# Antibody Fv mutants against a Bacillales pullulanase

Target sequence, from pullulanase (possibly a single domain): MLAISSYTVEQIRDPFGIIAGNRYEFMINLEIPEEDELYSENGVSVRAVVKEADGEVSIVTYDVMETTTQRILEFDLEDDEEEELAAFCKEHLPEG

Starting Fv: VH: EVQLVQSGAEVKKPGESLKISCKGSGYTFTHYALGWVRQMPGKGLEWMGIILPLESGTRYSPSFQGQVTISADKSISTAYLQWSSLKASDTAMYYCARQRFGSTYAEFWGQGTLVTVSS VL: DIVMTQSPDSLAVSLGERATINCKSSQSLYDYAYGQDTLAWYQQKPGQPPKLLIYWSSIRASGVPDRFSGSGSGTDFTLTISSLQAEDVAVYYCQQGVGGIITFGQGTKVEIK

Computed backbone of the complex, before any changes:
Amino acid sequence: MLAISSYTVEQIRDPFGIIAGNRYEFMINLEIPEEDELYSENGVSVRAVVKEADGEVSIVTYDVMETTTQRILEFDLEDDEEEELAAFCKEHLPEG
Amino acid sequence: EVQLVQSGAEVKKPGESLKISCKGSGYTFTHYALGWVRQMPGKGLEWMGIILPLESGTRYSPSFQGQVTISADKSISTAYLQWSSLKASDTAMYYCARQRFGSTYAEFWGQGTLVTVSS
Amino acid sequence: DIVMTQSPDSLAVSLGERATINCKSSQSLYDYAYGQDTLAWYQQKPGQPPKLLIYWSSIRASGVPDRFSGSGSGTDFTLTISSLQAEDVAVYYCQQGVGGIITFGQGTKVEIK
């Protein structure tokens, strides 16, 4: 279960015209208990790039990182967490 | 820290093939477009084309379309620039450059690969 | 294709003085979707790769000193070095990327007078 505290989203253009569909970058801040292995004093965020095409949304890539330093953490989300991330991003796409 | 490390200098003869490389580290390789830029001796910068490694999408400058092949191997975070038959006029410095996300601005640059083509 | 023309081709400036480089495009570089001019400036010191200085015509890249500034709009753009330092000796290039095709200006060499 991802405990999301806040997020930002930006539509990313394909200025070279080589990729079909739309791209969005999410910066998603997580609430992590101090006792959790993932905990960091600098905060924990997920940067996710999603692709939207014909009403379908999928995760292109993501990074788990420290919020303040942006240092990439070597953690992989579990399959159910990735599904949750994708569902969150789909629900929160900009209207256009 | 973001780094782009290019393969070493090459000395070749006309008609030979060549593939030079650019290895990216410190970022998610598949996430960013990576371009190639030529600089002939004493001359300015010329954009050759780009690749977005995740889907292997490429776009070439009209001046370089059909002259070179841009490719990537995302399993080793490496992009390539390739000639099937070198010409003396291919003598130049070649840079790889990572674009700023979603833009055409080259934010990080490799150290360059000098290619010399002579008899 | 959009042609980028820089002036002058070379420039000699005394230490501490202002250096001004102009870049003119054959077409407007304004992108209505971004609300910004799609122009960048790069610095290339001898024997080094280029370094991004300015993007969106006027925004300094991270770590670029305040003495560098970009201005202009549409087809006419300027890079200004307000107080030239010895380490600023380089060739400077403007760049556009409208329509997904990148072109550079021919470059302007800046030297100490």

The starting Fv gripped a target loop running from I12 to I19, with heavy W47, I50, Q99 and T104 and light I102 gathered around its F16. It also reached strand residues including R23, V49, V60 and T61. Numbering is sequential along each chain; antibody residues are marked heavy or light, and unmarked ones are the target's. All structures and changes in binding here were computed, not measured.

## Mutant 1

The mutant with heavy L54I, heavy F101A and light I102V was predicted to bind about as well as the starting design. In CDR-H2, heavy I54 traded V60 for I12 and V49, the surface vacated by heavy F101, which may have compensated. Light V102 only grazed F16, and the backbone hydrogen bond from light G100 to P15 disappeared. The starting design was kept.

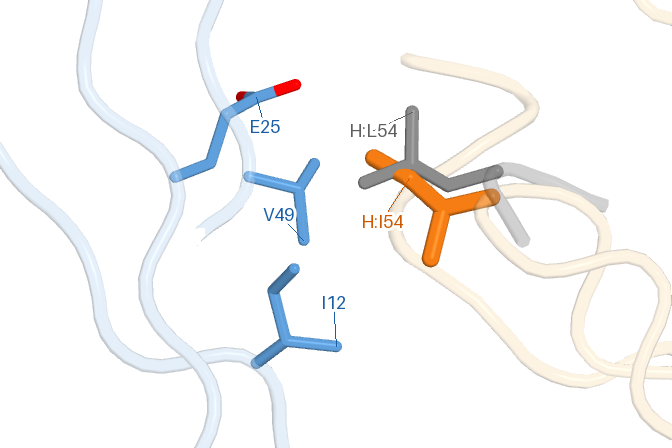
Heavy L54I near I12, E25 and V49, old binder overlaid on the new pose, with the old side chain gray, the new orange and target residues blue. These views use one predicted model apiece and draw its polar contacts as dashes; the text counts only contacts that most of the models share.

## Mutant 2

Heavy T30A, H31F and A33Y, all in CDR-H1, were predicted to enhance affinity. Heavy F31 kept V49 and T61 and added R47. Heavy A33 had hardly reached F16, whereas the tyrosine packed against P15, F16 and I18 and hydrogen-bonded to D14, plausibly filling unused space. Heavy position 30 made no lasting contact either way. All three were carried forward.

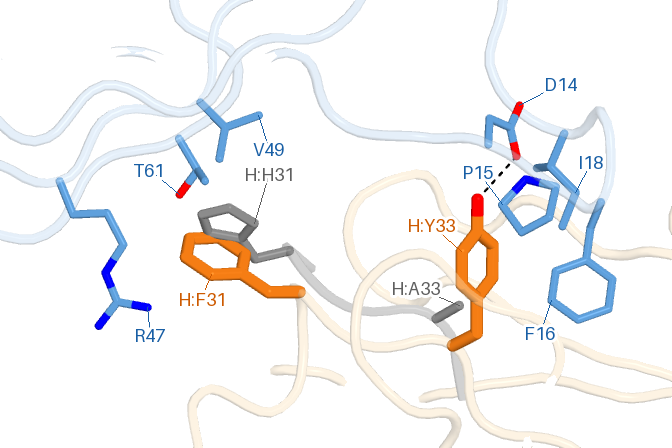
Heavy H31F and A33Y with D14, P15, F16, I18, R47, V49 and T61.

## Mutant 3

The predicted effect of heavy F31Y, L54Q and G57F, judged against the best design so far, was a reduction in binding. No reliable pose emerged, so contacts could not explain the loss, and the mutations were dropped.

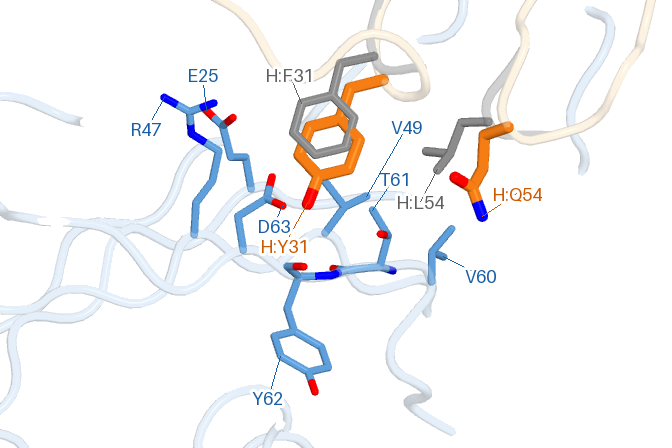
Heavy F31Y and L54Q with R47, V49, V60 and T61.

## Mutant 4

Heavy T58V, heavy G102D and light G99P rendered the Fv a weaker predicted binder. Heavy D102 lost the glycine's faint contact with R13 and P15 and formed no salt bridge. Light P99 packed against P15, while heavy position 58 still only brushed I18. Replacing two glycines may have strained CDR-H3 and CDR-L3. None was kept.

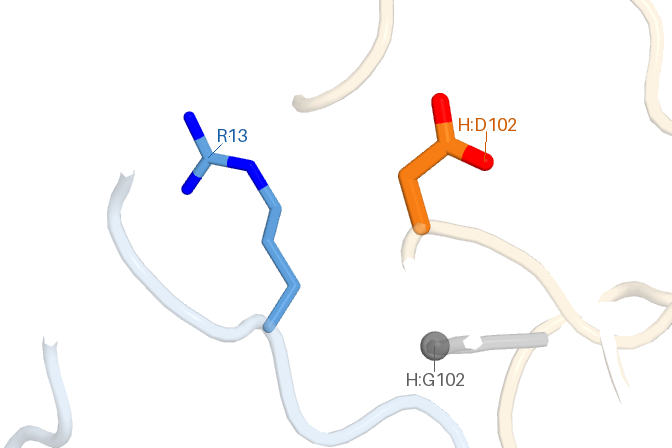
Heavy G102D beside R13.

## Mutant 5

The heavy L54S, G57L and T104V mutant was expected to bind far better. Heavy L57 covered I18 and I19, where glycine had offered almost nothing. Heavy V104 kept the P15 and F16 contacts without threonine's hydroxyl, likely suiting that nonpolar surface. Heavy S54 largely withdrew from V60, while heavy T28 gained a hydrogen bond to D63 and heavy A30 met T61. The three were carried forward together.

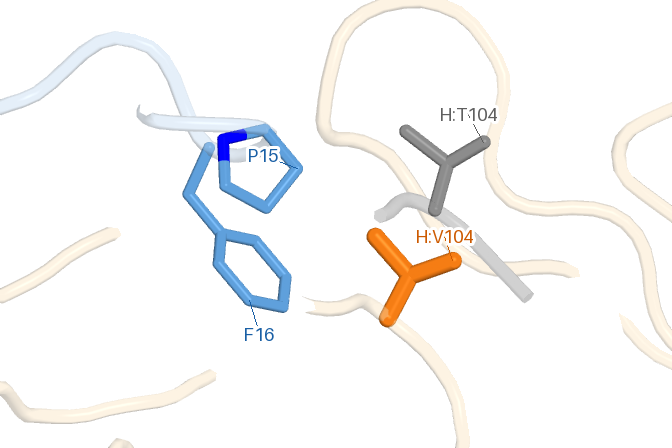
Heavy T104V against P15 and F16.

## Mutant 6

Heavy T28G and light A33E were predicted to enhance affinity greatly. Light E33, in CDR-L1, formed a salt bridge with R13, which alanine had not engaged. Heavy G28 gave up the D63 hydrogen bond, and heavy Y32 gained packing on R47. Charge pairing and extra room for CDR-H1 could both have contributed. This became the best design so far.

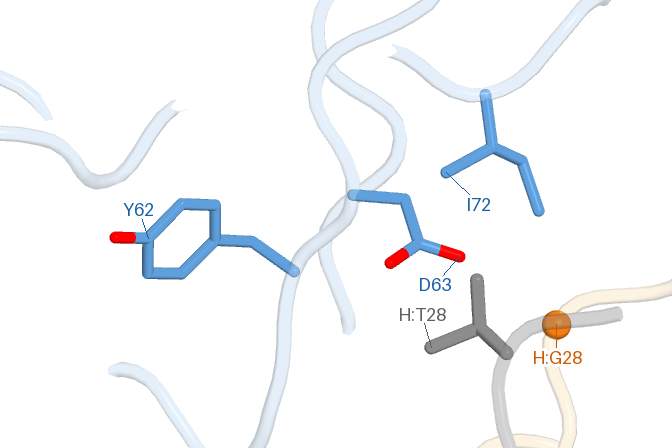
Heavy T28G near Y62, D63 and I72.

## Mutant 7

The modelled effect of heavy G28L, heavy F31V and light Y34Q was weaker binding. Heavy F31 by now spanned R47 to V49 and T61 to D63; valine packed only on V49 and T61, though it added a backbone hydrogen bond to R23. Heavy L28 reached R47, T61 and D63, apparently without replacing the ring, and light Q34 stayed on R13. The mutant was set aside.

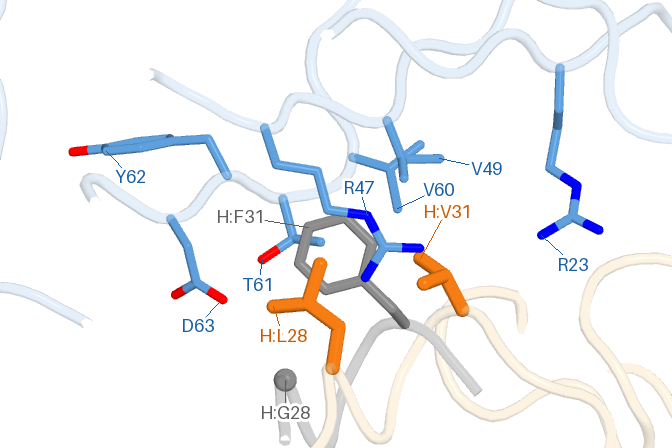
Heavy F31V and G28L with R23, R47, V49, T61 and D63.

## Mutant 8

Heavy F31Y, heavy E107D and light Y34E made the Fv a far weaker predicted binder. Heavy Y31 shifted to V60 and T61, hydrogen-bonding to the V60 backbone, and heavy Y32 lost R47. The added hydroxyl may not have fitted the phenylalanine's site. Light E34 scarcely met R13 despite its opposite charge, and heavy position 107 remained out of contact. All were dropped.

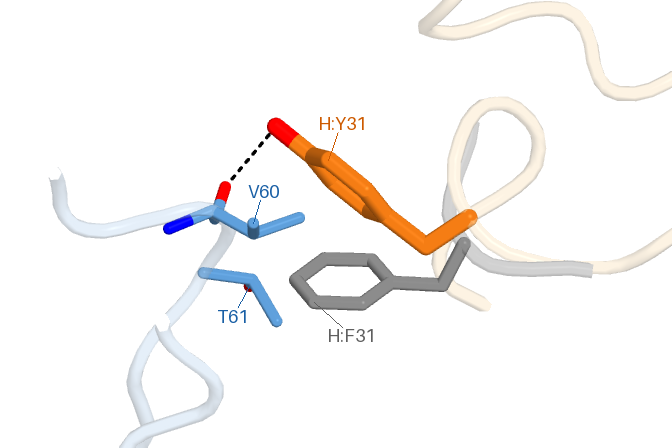
Heavy F31Y with V60 and T61, old binder overlaid on the new pose.

## Mutant 9

The heavy F31L, Y32R and Y33W mutant was expected to bind much less well. Heavy L31 retained only R47, V49 and T61. Heavy R32 paired with E25 but put a positive charge beside R47, where tyrosine had hydrogen-bonded. Heavy W33 reached I19 but lost P15 and the D14 hydrogen bond. Any of these could have hurt, and none was kept.

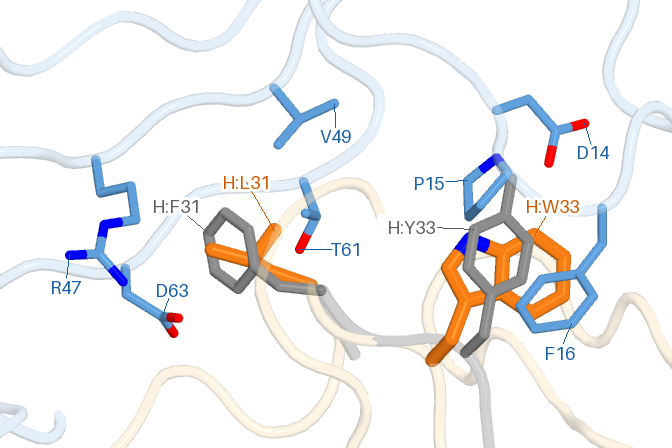
Heavy Y33W and F31L with D14, P15, F16, R47, V49 and T61.

## Mutant 10

Heavy L57G and light G100M were predicted to reduce affinity. Returning to glycine removed the packing on I18 and I19. Light M100, in CDR-L3, lay against F16 and G17 but lost the backbone hydrogen bond to P15, and the light E33 salt bridge to R13 also went. The new bulk may have displaced the target loop. Both were dropped.

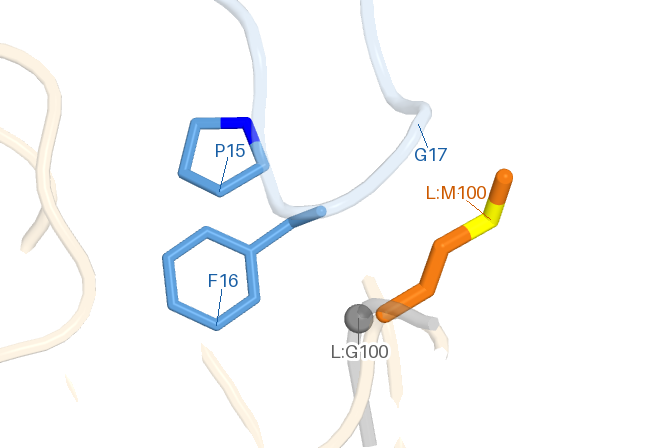
Light G100M with P15, F16 and G17.

## Mutant 11

The predicted effect of heavy L52A and light Y34H was about neutral. Heavy A52 still met I19, and light H34 kept its packing on R13 and added a hydrogen bond. Heavy E55 switched its salt bridge from R23 to K51, while heavy Y33 hydrogen-bonded to R23. Gains and losses seemed to balance, and the best design so far stood.

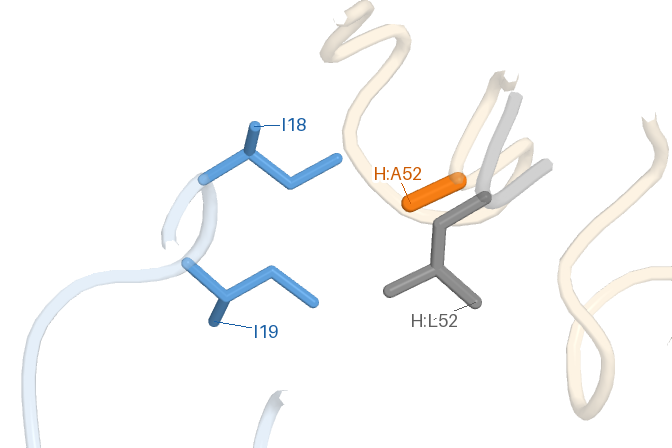
Heavy L52A beside I18 and I19.

## Mutant 12

Heavy F31M, E55V and R59M rendered the Fv much weaker in predicted binding. Heavy M31 kept most of the ring's contacts. In CDR-H2, heavy V55 lost the R23 salt bridge, and heavy M59 packed on F16 and I18 without arginine's hydrogen bond to the F16 backbone. Nonpolar packing apparently could not replace these polar links. None was carried forward.

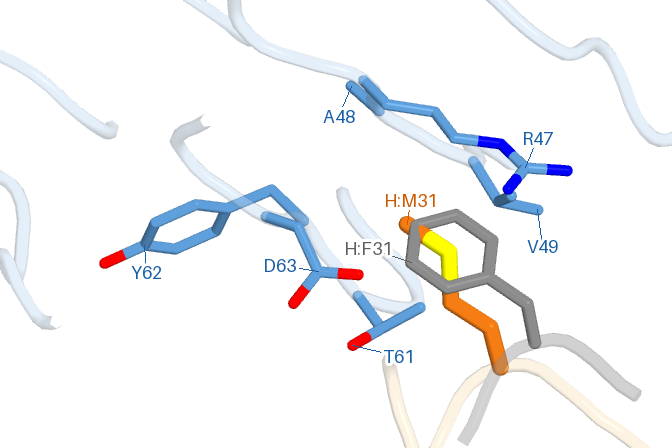
Heavy F31M with R47, A48, V49, T61, Y62 and D63.

## Mutant 13

The heavy I50H, S54R and Q99M mutant was expected to bind far less well and was discarded. Heavy I50 and Q99 had both packed against F16, and heavy S54 against T61. Disturbing the F16 pocket was one possible cause, but no dependable pose was available to check it.

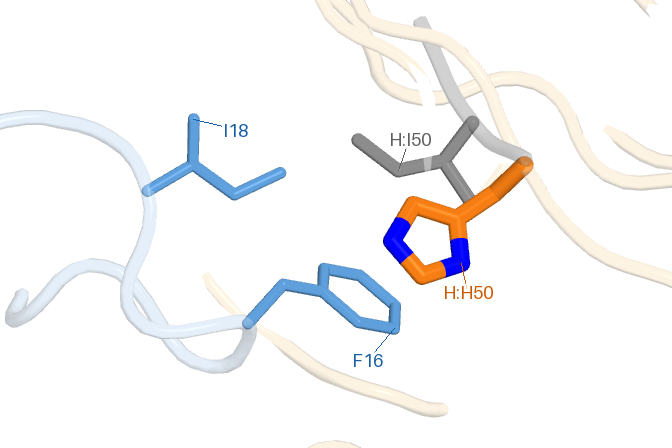
Heavy I50H near F16 and I18.

## Mutant 14

Heavy E55R and light E33W were predicted to reduce affinity sharply. They removed the acidic partners of R23 and R13, and the first would have set arginine against arginine. The pose was too uncertain to confirm this explanation, and both were dropped.

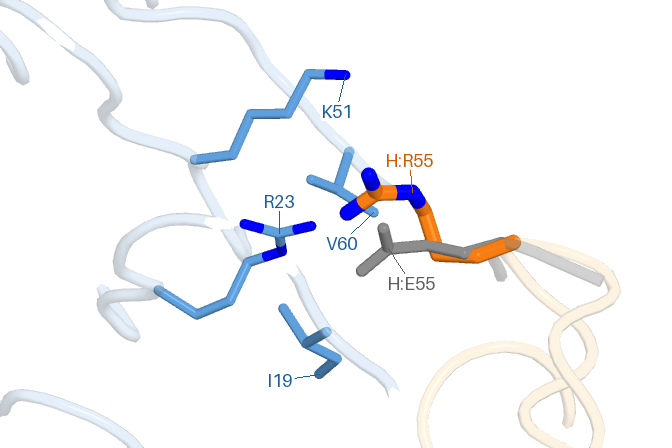
Heavy E55R with I19, R23, K51 and V60, overlaid on the earlier design's pose.

## Mutant 15

The computed effect of heavy L52F and R59N was a large reduction in binding. Heavy F52 still packed on I19, and heavy N59 kept both I18 and the hydrogen bond to the F16 backbone. Heavy F31 lost D63, but such small contact changes did not explain the outcome. Neither was kept.

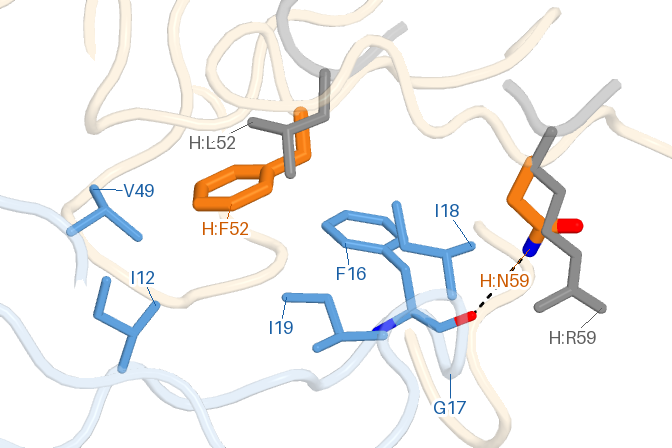
Heavy R59N and L52F with F16, G17, I18 and I19.

## The final design

Mutant 6 was the overall best, predicted to bind far better than the start. It carried heavy T28G, T30A, H31F, A33Y, L54S, G57L and T104V, plus light A33E.

Final Fv: VH: EVQLVQSGAEVKKPGESLKISCKGSGYGFAFYYLGWVRQMPGKGLEWMGIILPSESLTRYSPSFQGQVTISADKSISTAYLQWSSLKASDTAMYYCARQRFGSVYAEFWGQGTLVTVSS VL: DIVMTQSPDSLAVSLGERATINCKSSQSLYDYEYGQDTLAWYQQKPGQPPKLLIYWSSIRASGVPDRFSGSGSGTDFTLTISSLQAEDVAVYYCQQGVGGIITFGQGTKVEIK

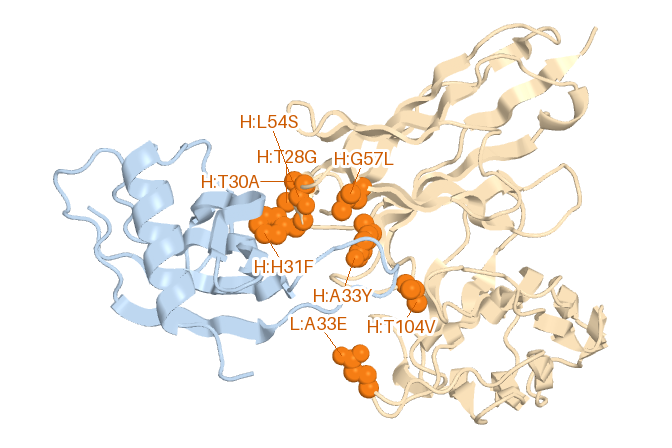
The final complex, target pale blue and binder pale orange, with side chains changed from the start as orange spheres.

## What the target wants

Because mutations came in groups, preferences at single positions were inferences. The predictions favored enclosing the target's P15, F16, I18 and I19 with largely nonpolar surfaces: heavy W47, I50, L57 and V104, light I102, and heavy Y33, whose hydroxyl could reach D14. Heavy R59 and light G100 supplied hydrogen bonds to that loop's backbone.

On the strands, they favored phenylalanine at heavy 31, tyrosine at heavy 32 beside R47, and small residues at heavy 28 and 54. Acids at light 33 and heavy 55 complemented R13 and R23. Heavy L52A and light Y34H were tolerated together.

Changes to avoid, by these predictions, included replacing heavy F31 (even with tyrosine), removing those acids, placing positive charge near R23 or R47, replacing heavy R59, and substituting the CDR3 glycines that faced P15.